Designing an antibody Fv against a periplasmic divalent cation tolerance protein

The target, a periplasmic divalent cation tolerance protein from Synechococcales (possibly one domain of it): MTGSIDQEQQLLTIHTTVANLDDARQLARRVVAGRLAACAQLQPIDSLYFWKGELVEEQEIRISFKTSRGQQPALMELIREAHPYELPEISTTPLQDVDPAYRRWLIEQVQPSGAPAPAQEPKKEPEQEPKSPWQSDPIAER

The starting Fv: VH: EVKLLESGPGLVAPSESLSITCTISGFQLSYSWISWIRQPPGKGLEWLGVIYPNGFTAFNSLFKSRLSITRDNSKSQVFLEMDSLQTDDTAMYYCAKDTMRVGMAYWGQGTSVTVSS VL: EIVMTQSPKFMSTSIGDRVNITCKATQNIDASVTWYQQKPGQSPQALIFLASRRVTGVPARFTGSGSGTDFTLTINNVKSEDLADYFCLQGYDVPLTFGSGTKLEIK

A model of the two together, with the target as the first chain:
Amino acid sequence: MTGSIDQEQQLLTIHTTVANLDDARQLARRVVAGRLAACAQLQPIDSLYFWKGELVEEQEIRISFKTSRGQQPALMELIREAHPYELPEISTTPLQDVDPAYRRWLIEQVQPSGAPAPAQEPKKEPEQEPKSPWQSDPIAER
Amino acid sequence: EVKLLESGPGLVAPSESLSITCTISGFQLSYSWISWIRQPPGKGLEWLGVIYPNGFTAFNSLFKSRLSITRDNSKSQVFLEMDSLQTDDTAMYYCAKDTMRVGMAYWGQGTSVTVSS
Amino acid sequence: EIVMTQSPKFMSTSIGDRVNITCKATQNIDASVTWYQQKPGQSPQALIFLASRRVTGVPARFTGSGSGTDFTLTINNVKSEDLADYFCLQGYDVPLTFGSGTKLEIK
């Protein structure tokens, strides 16, 4: 069963691939800073594919954004708008059986600010991203 | 065509509040970053803050205690509010669409705000 | 906060000359620099993004270089329409910060 709110909090990964680390880092930083994803994972990859009749082999960077379904439309549109490729990979995979603490943390990062309790979120420096359970680089520790 | 247009009060008395409206067209506000920037006469650009597609905001720390940025997606409008104005808050105020690749690629024409008694 | 130190503050040059404007960041910001041109009475317009990539429609005589902390905007073969203020912007981390600007005048 899912209501509209439950559907919006389903977790997923959105994937894309860019040519180099500078593009990947810029896209990833802006997406995470804009709270469209809780984290971005960057992986160097080798890609093989046909493009305009030629077999191409390239080194690329794969970006995986962890987010909620509520953020998916805005994030996918932003990736399309910002993407340097003529035909970028933009795809999603659902996350299943997510650890409850990780799920809470993830949703907290991307939840819209509509009427946030001014409640003291204990701790966090203003405007700074909350500290992750990984405590240094949220992605590098795993 | 992407357009942004600022509309503000022009003249504000010291210690009062400023409210500026940015009306956008040619793109979906709900998917966009909108930043506010100001430029005092004869001086450089100061970034004030941003509202993200999901409604989160971030502010320049020098202004954070006096700034609020909100929006109405149905009206395609973003609002800047600033409290406790002083004469050195006199500036041209701009809204800009912040894009992933280029940064602030599309700017409004600006609205002039003068703070004087 | 990341400070962008821009130089020179003022430059007077001749048509046909080559002009270099620099920005230095207080920390590594990868290639996250955008260069803006602001002609008198106008809003800023982006010229170069990601340190070295030209915005569509910007003449090839504008080039950008640098990575890390040191960035340069180069204007080759300066033309009369290049009279403007020029600003760098770091887009690496909030708060976003501009360089102080360079006023370019044509003799």

The site is mostly helical. One target stretch, Asp22 to Gly34, mixes charged and nonpolar side chains, and another runs from Gln71 to Ala82. Around them lie Arg35, Leu36, Pro84 and the segment from Gln109 to Pro112. Numbering is sequential along each chain. Binder residues are marked VH or VL, and unmarked residues are the target's.

All structures and binding outcomes here come from computation, and none has been measured. Each step modifies the best design so far, called the reference, and is compared with it.

The first step changes VH tyrosine 31 to leucine, VH tryptophan 33 to tyrosine and VH phenylalanine 56 to tyrosine. Predicted affinity falls sharply. In the reference, VH Tyr31 lies against Pro73, Ala74 and Glu77, VH Trp33 covers Arg30, Gly34 and Leu78, and VH Phe56 rests on Arg35 and Gln111. The variant cannot be placed reliably. A smaller ring at VH 33 may bridge the helices less well, but this step cannot separate the substitutions.

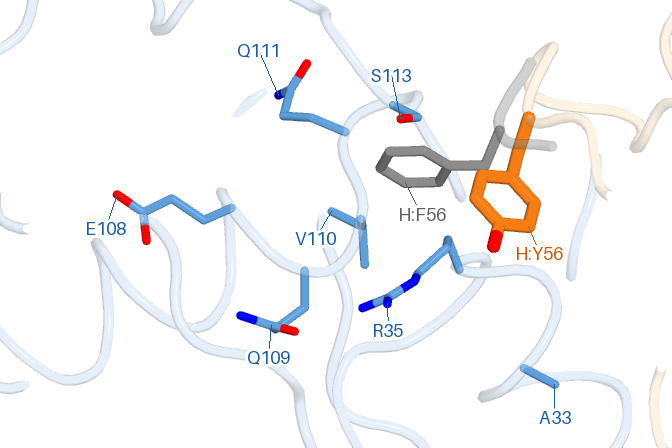
VH phenylalanine 56 to tyrosine near Arg35 and Gln111, with the old side chain gray, the new one orange and target residues blue. Each close-up shows one of several predicted models, with close polar atoms joined by dashes; the text follows the consensus of the predictions, so the two can differ.

Next come VH tyrosine 52 to glutamine, VH proline 53 to alanine and VL serine 32 to alanine, and the predicted effect is strongly negative. VH Tyr52 normally lies over Ala33 and Gly34 and hydrogen-bonds to the Ala33 backbone, VH Pro53 touches Leu36, and VL Ser32 grazes Gln26. Losing a flat ring against the helix end could be costly, though with no dependable model of the complex that remains a guess.

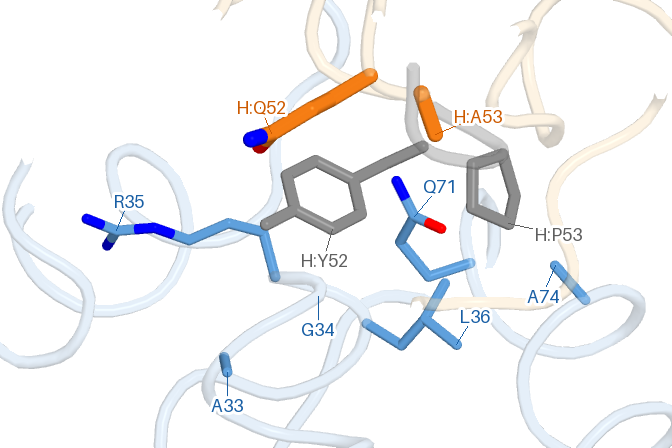
VH tyrosine 52 to glutamine and VH proline 53 to alanine, near Ala33, Gly34 and Leu36.

The third step combines VH serine 30 to lysine, VH aspartate 98 to glutamate and VL aspartate 93 to threonine. It scores far below the reference. VH Ser30 only brushes Ala74, but VH Asp98 forms a salt bridge with Arg30, and VL Asp93 with Arg29. Threonine removes one charge and glutamate lengthens the arm carrying the other, so both pairings may suffer. The variant's position is too uncertain to check.

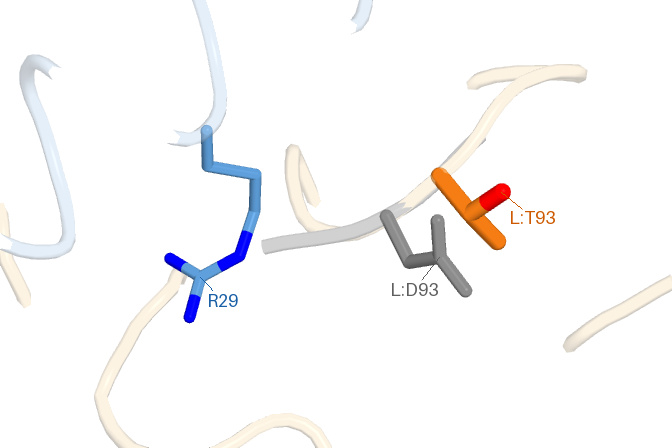
VL aspartate 93 to threonine, beside Arg29.

With VH asparagine 54 to arginine, VL leucine 50 to tyrosine and VL arginine 53 to proline, the Fv is predicted to bind much more weakly. In the reference, VH Asn54 hydrogen-bonds to the Arg35 backbone, VL Leu50 sits on Gln26, and VL Arg53 pairs with Asp23. Again no clear binding mode emerges. Plausible liabilities include a new positive charge beside Arg35 and a proline that cannot form the salt bridge. The starting design is still the reference.

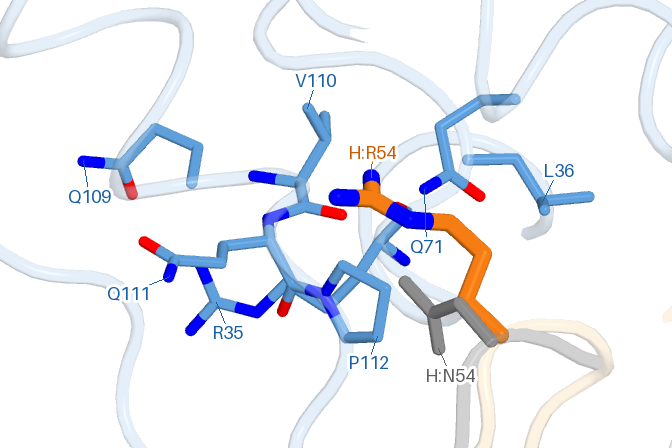
VH asparagine 54 to arginine near Arg35 and Leu36, with the variant overlaid on the earlier pose.

Step five is VH proline 53 to threonine alone, and predicted affinity rises. The proline touches Leu36, whereas the threonine meets Ala74 as the Fv shifts. VH Asn54 gains a hydrogen bond to the Gly34 backbone, while VH Thr99 loses its backbone bond to Arg30. Releasing proline's constraint probably lets CDR-H2 settle against the helix end. This becomes the reference.

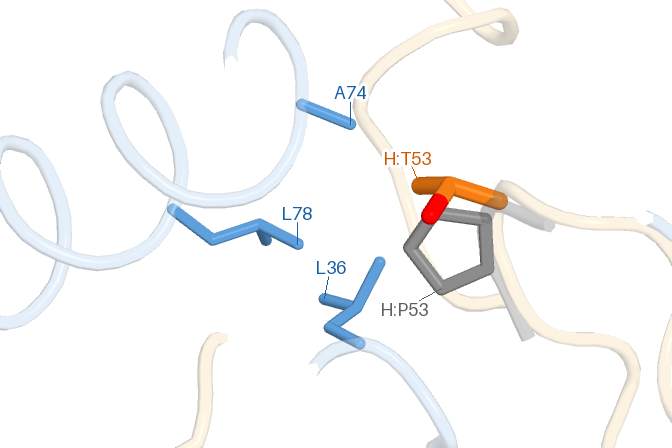
VH proline 53 to threonine, with Leu36, Ala74 and Leu78.

VH methionine 100 to leucine, VL aspartate 30 to glutamate and VL leucine 96 to glutamine together score above that reference and are kept. VH Leu100 retains the methionine's contacts with Leu27, Val31, Leu78 and Ala82, a nonpolar patch suited to an aliphatic side chain, but loses its packing on Arg30 and its backbone bonds to Gln26 and Arg30. The longer VL Glu30 keeps the salt bridge with Arg25 and also lies along its side chain. VL Gln96 just reaches Arg30. The Fv shifts, restoring the bond from VH Thr99 to Arg30 and pairing VH Arg101 with Asp23. The credit belongs to the set.

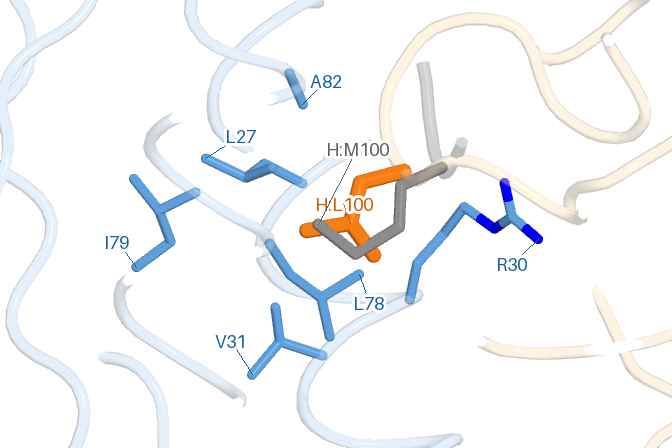
VH methionine 100 to leucine, among Leu27, Val31, Leu78 and Ala82.

Step seven pairs VH phenylalanine 56 to asparagine with VH arginine 101 to threonine, which is predicted to be very damaging. The phenylalanine spans Arg35, Val110, Gln111 and Pro112, while asparagine reaches only Pro112 and Ser113, hydrogen-bonding to the latter's backbone. VH Thr101 touches Ala82 and bonds to its backbone, but gives up Asp23, Gln26 and Pro84. As the Fv moves, VH Leu100 reaches Ile79, but VH Asn54 loses its bond to Gly34. The new polar contacts apparently cannot replace what the larger side chains cover.

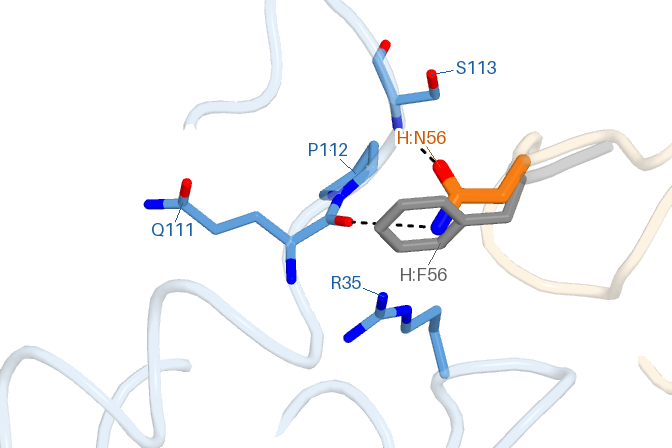
VH phenylalanine 56 to asparagine near Arg35, Pro112 and Ser113, with the old binder overlaid on the new pose.

VH arginine 101 to leucine follows, and the predicted effect is positive. The Asp23 salt bridge disappears, but leucine keeps the backbone bond to Gln26 and the contacts with Ala82 and Pro84, and adds packing against Gln26 and Leu27. With a shift of the Fv, VH Leu100 reaches Ile79, VL Ala31 meets Asp22, and VL Ser32 hydrogen-bonds to Gln26. Extending the nonpolar contact seems worth more here than an ion pair. The leucine joins the reference.

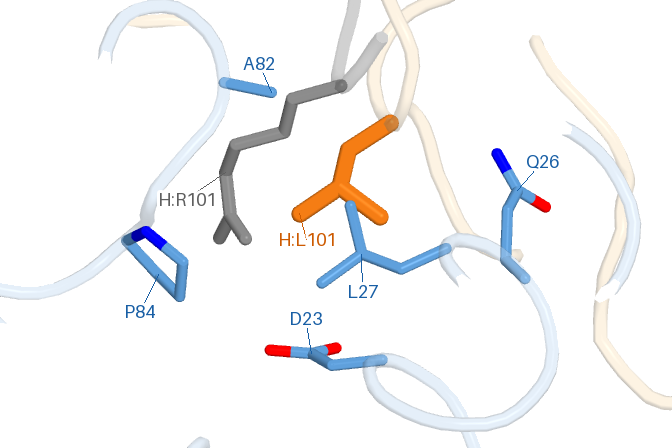
VH arginine 101 to leucine, with Asp23, Gln26, Leu27, Ala82 and Pro84.

On its own, VH phenylalanine 56 to tyrosine is predicted to be tolerated, with no real gain. The ring stays on Arg35 and trades Gln111 and Pro112 for Ser113, suggesting that either aromatic can serve. The reference keeps phenylalanine.

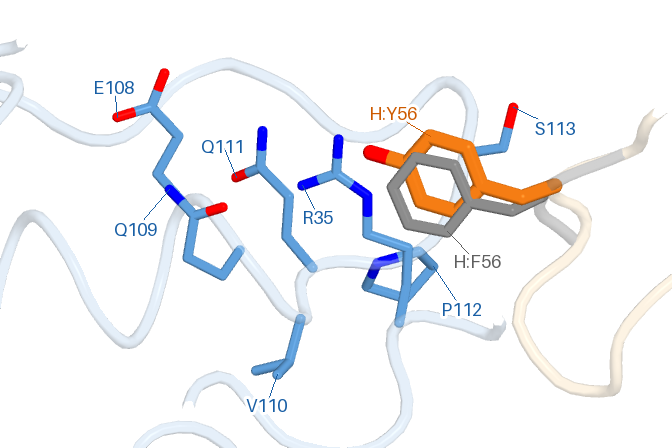
VH phenylalanine 56 to tyrosine, near Arg35, Gln111, Pro112 and Ser113.

Step ten brings VH phenylalanine 59 to lysine, VH leucine 100 to tyrosine and VH leucine 101 to histidine. Predicted affinity falls steeply. VH Phe59 has no lasting target contact, but the leucines fill the nonpolar patch around Leu27 and Ala82. Rigid, more polar rings probably fit it poorly, although the variant yields no trustworthy complex to inspect.

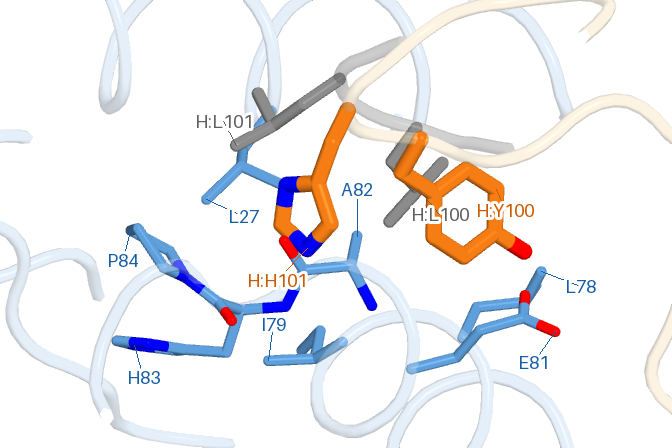
VH leucine 100 to tyrosine and VH leucine 101 to histidine near Leu27, Leu78 and Ala82, with the variant overlaid on the earlier pose.

Changing VH tyrosine 52 to phenylalanine and VL leucine 50 to phenylalanine gives a design that scores far below the reference. VH Phe52 keeps Gly34 and adds Arg35, while VL Phe50 keeps Gln26 and loses Asp23. These small differences hardly explain the drop, but the whole Fv binds in a different arrangement, which either substitution could cause.

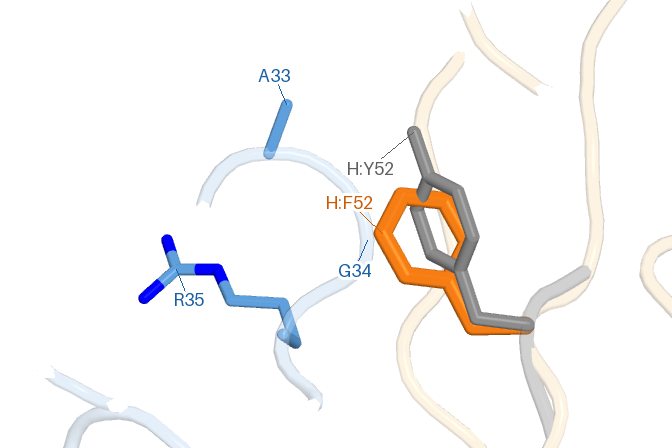
VH tyrosine 52 to phenylalanine near Ala33, Gly34 and Arg35, with the old binder overlaid on the new pose.

VH isoleucine 51 to tyrosine with VH glycine 55 to methionine leaves predicted affinity about level, and neither is kept. VH 51 makes no stable contact either way. The glycine skims Pro118, whereas methionine rests on Pro112. VL Glu30 gains a salt bridge with Arg29, but hydrogen bonds from VH Leu100 to Gln26 and from VL Tyr92 to Arg29 disappear, so gains and losses may cancel.

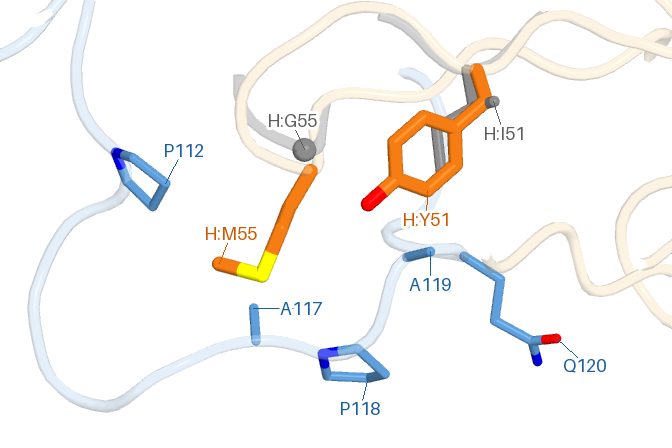
VH glycine 55 to methionine and VH isoleucine 51 to tyrosine, with Pro112 and Pro118.

With VH leucine 101 to valine, the Fv is predicted to bind far more weakly. Valine touches only Ala82, losing Leu27, Pro84 and both the packing and the backbone bond at Gln26. The Fv shifts and VH Leu100 picks up Arg30. Nonpolar character alone seems insufficient: valine, like threonine earlier, is short and branches close to the backbone, and probably lacks the reach of leucine or arginine.

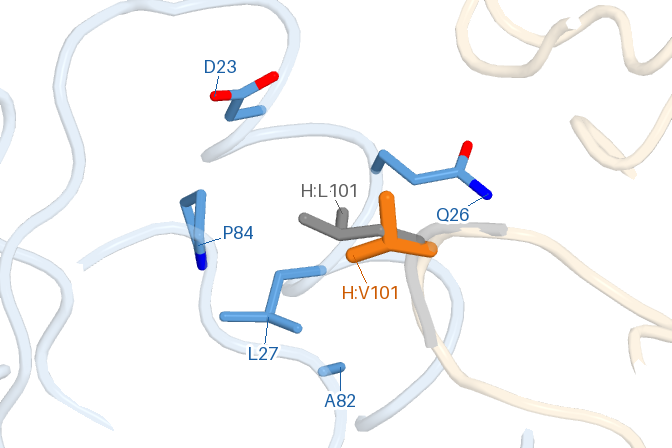
VH leucine 101 to valine, with Gln26, Leu27, Ala82 and Pro84.

Step fourteen, VH tyrosine 31 to leucine with VL glycine 91 to isoleucine, is predicted to be advantageous, and both enter the reference. VH Leu31 covers Pro73, Ala74 and Glu77 just as tyrosine does. Where glycine scarcely reaches Arg30, VL Ile91 lies against both Gln26 and Arg30. VH Leu100 gains a backbone bond to Arg30, and VH Leu101 loses Pro84. Filling space at VL 91 is a plausible source of the gain, though it is not tested alone.

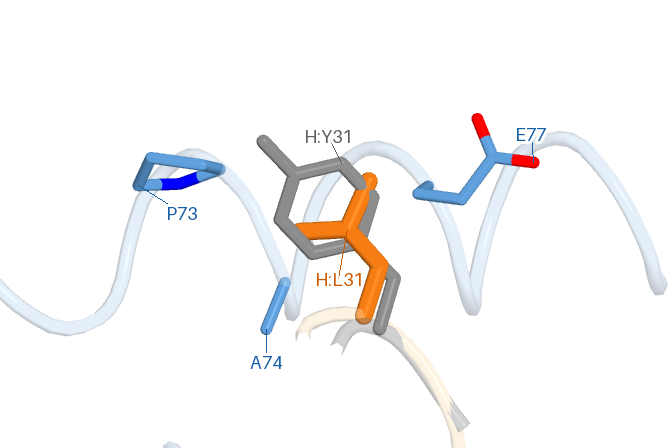
VH tyrosine 31 to leucine, against Pro73, Ala74 and Glu77.

VL tyrosine 92 to phenylalanine scores about even with the reference and is not adopted. The ring stays against Arg29 while the hydrogen bond is lost, which suggests that the hydroxyl adds little.

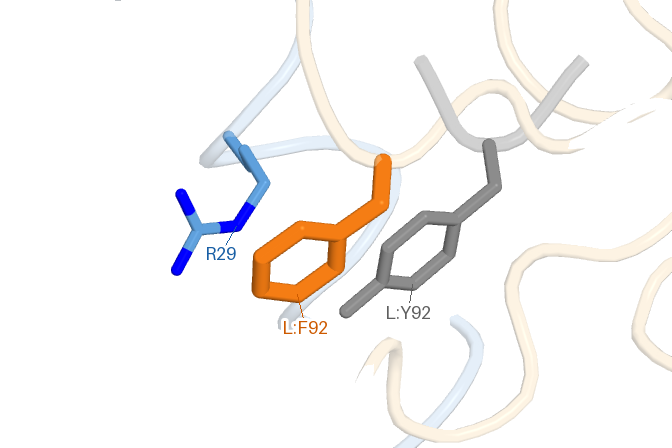
VL tyrosine 92 to phenylalanine, beside Arg29.

The best design is therefore the one from step fourteen, predicted to bind much more tightly than the start, with a confidently modelled interface. It carries VH Leu31, Thr53, Leu100 and Leu101, and VL Glu30, Ile91 and Gln96.

Its sequence: VH: EVKLLESGPGLVAPSESLSITCTISGFQLSLSWISWIRQPPGKGLEWLGVIYTNGFTAFNSLFKSRLSITRDNSKSQVFLEMDSLQTDDTAMYYCAKDTLLVGMAYWGQGTSVTVSS VL: EIVMTQSPKFMSTSIGDRVNITCKATQNIEASVTWYQQKPGQSPQALIFLASRRVTGVPARFTGSGSGTDFTLTINNVKSEDLADYFCLQIYDVPQTFGSGTKLEIK

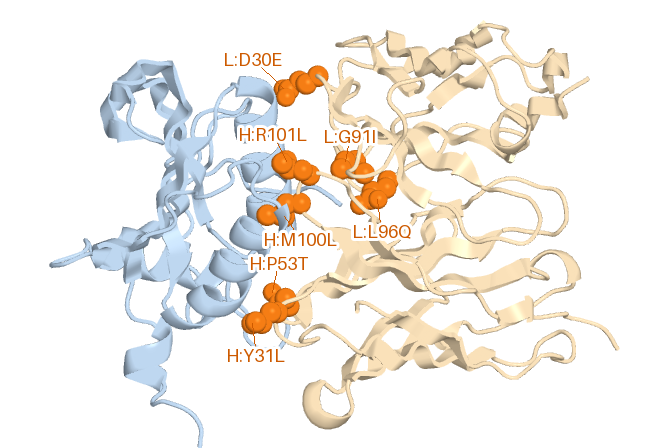
The final complex, with the target pale blue, the binder pale orange and side chains that differ from the start as orange spheres.

The predictions favor an aliphatic center, with leucines at VH 100 and 101 covering Leu27, Val31, Leu78, Ile79 and Ala82, and VL Ile91 alongside on Gln26 and Arg30. They favor threonine over proline at VH 53, with VH Asn54 bonding to the backbone of Gly34 and Arg35. Either phenylalanine or tyrosine serves at VH 56 and VL 92, each against a target arginine. The best model also keeps salt bridges from VH Asp98 to Arg30, VH Lys97 to Glu81, VL Glu30 to Arg25 and VL Arg53 to Asp23, though none is tested in isolation.

The clearest thing the predictions disfavor is a short, branched side chain at VH 101. Evidence from combined substitutions also argues for caution with polar rings at VH 100 and 101, and with replacing VH Tyr52, VL Leu50 or VH Trp33. The tryptophan is the main suspect in the first step, since its two companion substitutions appear later without predicted harm, albeit in different backgrounds.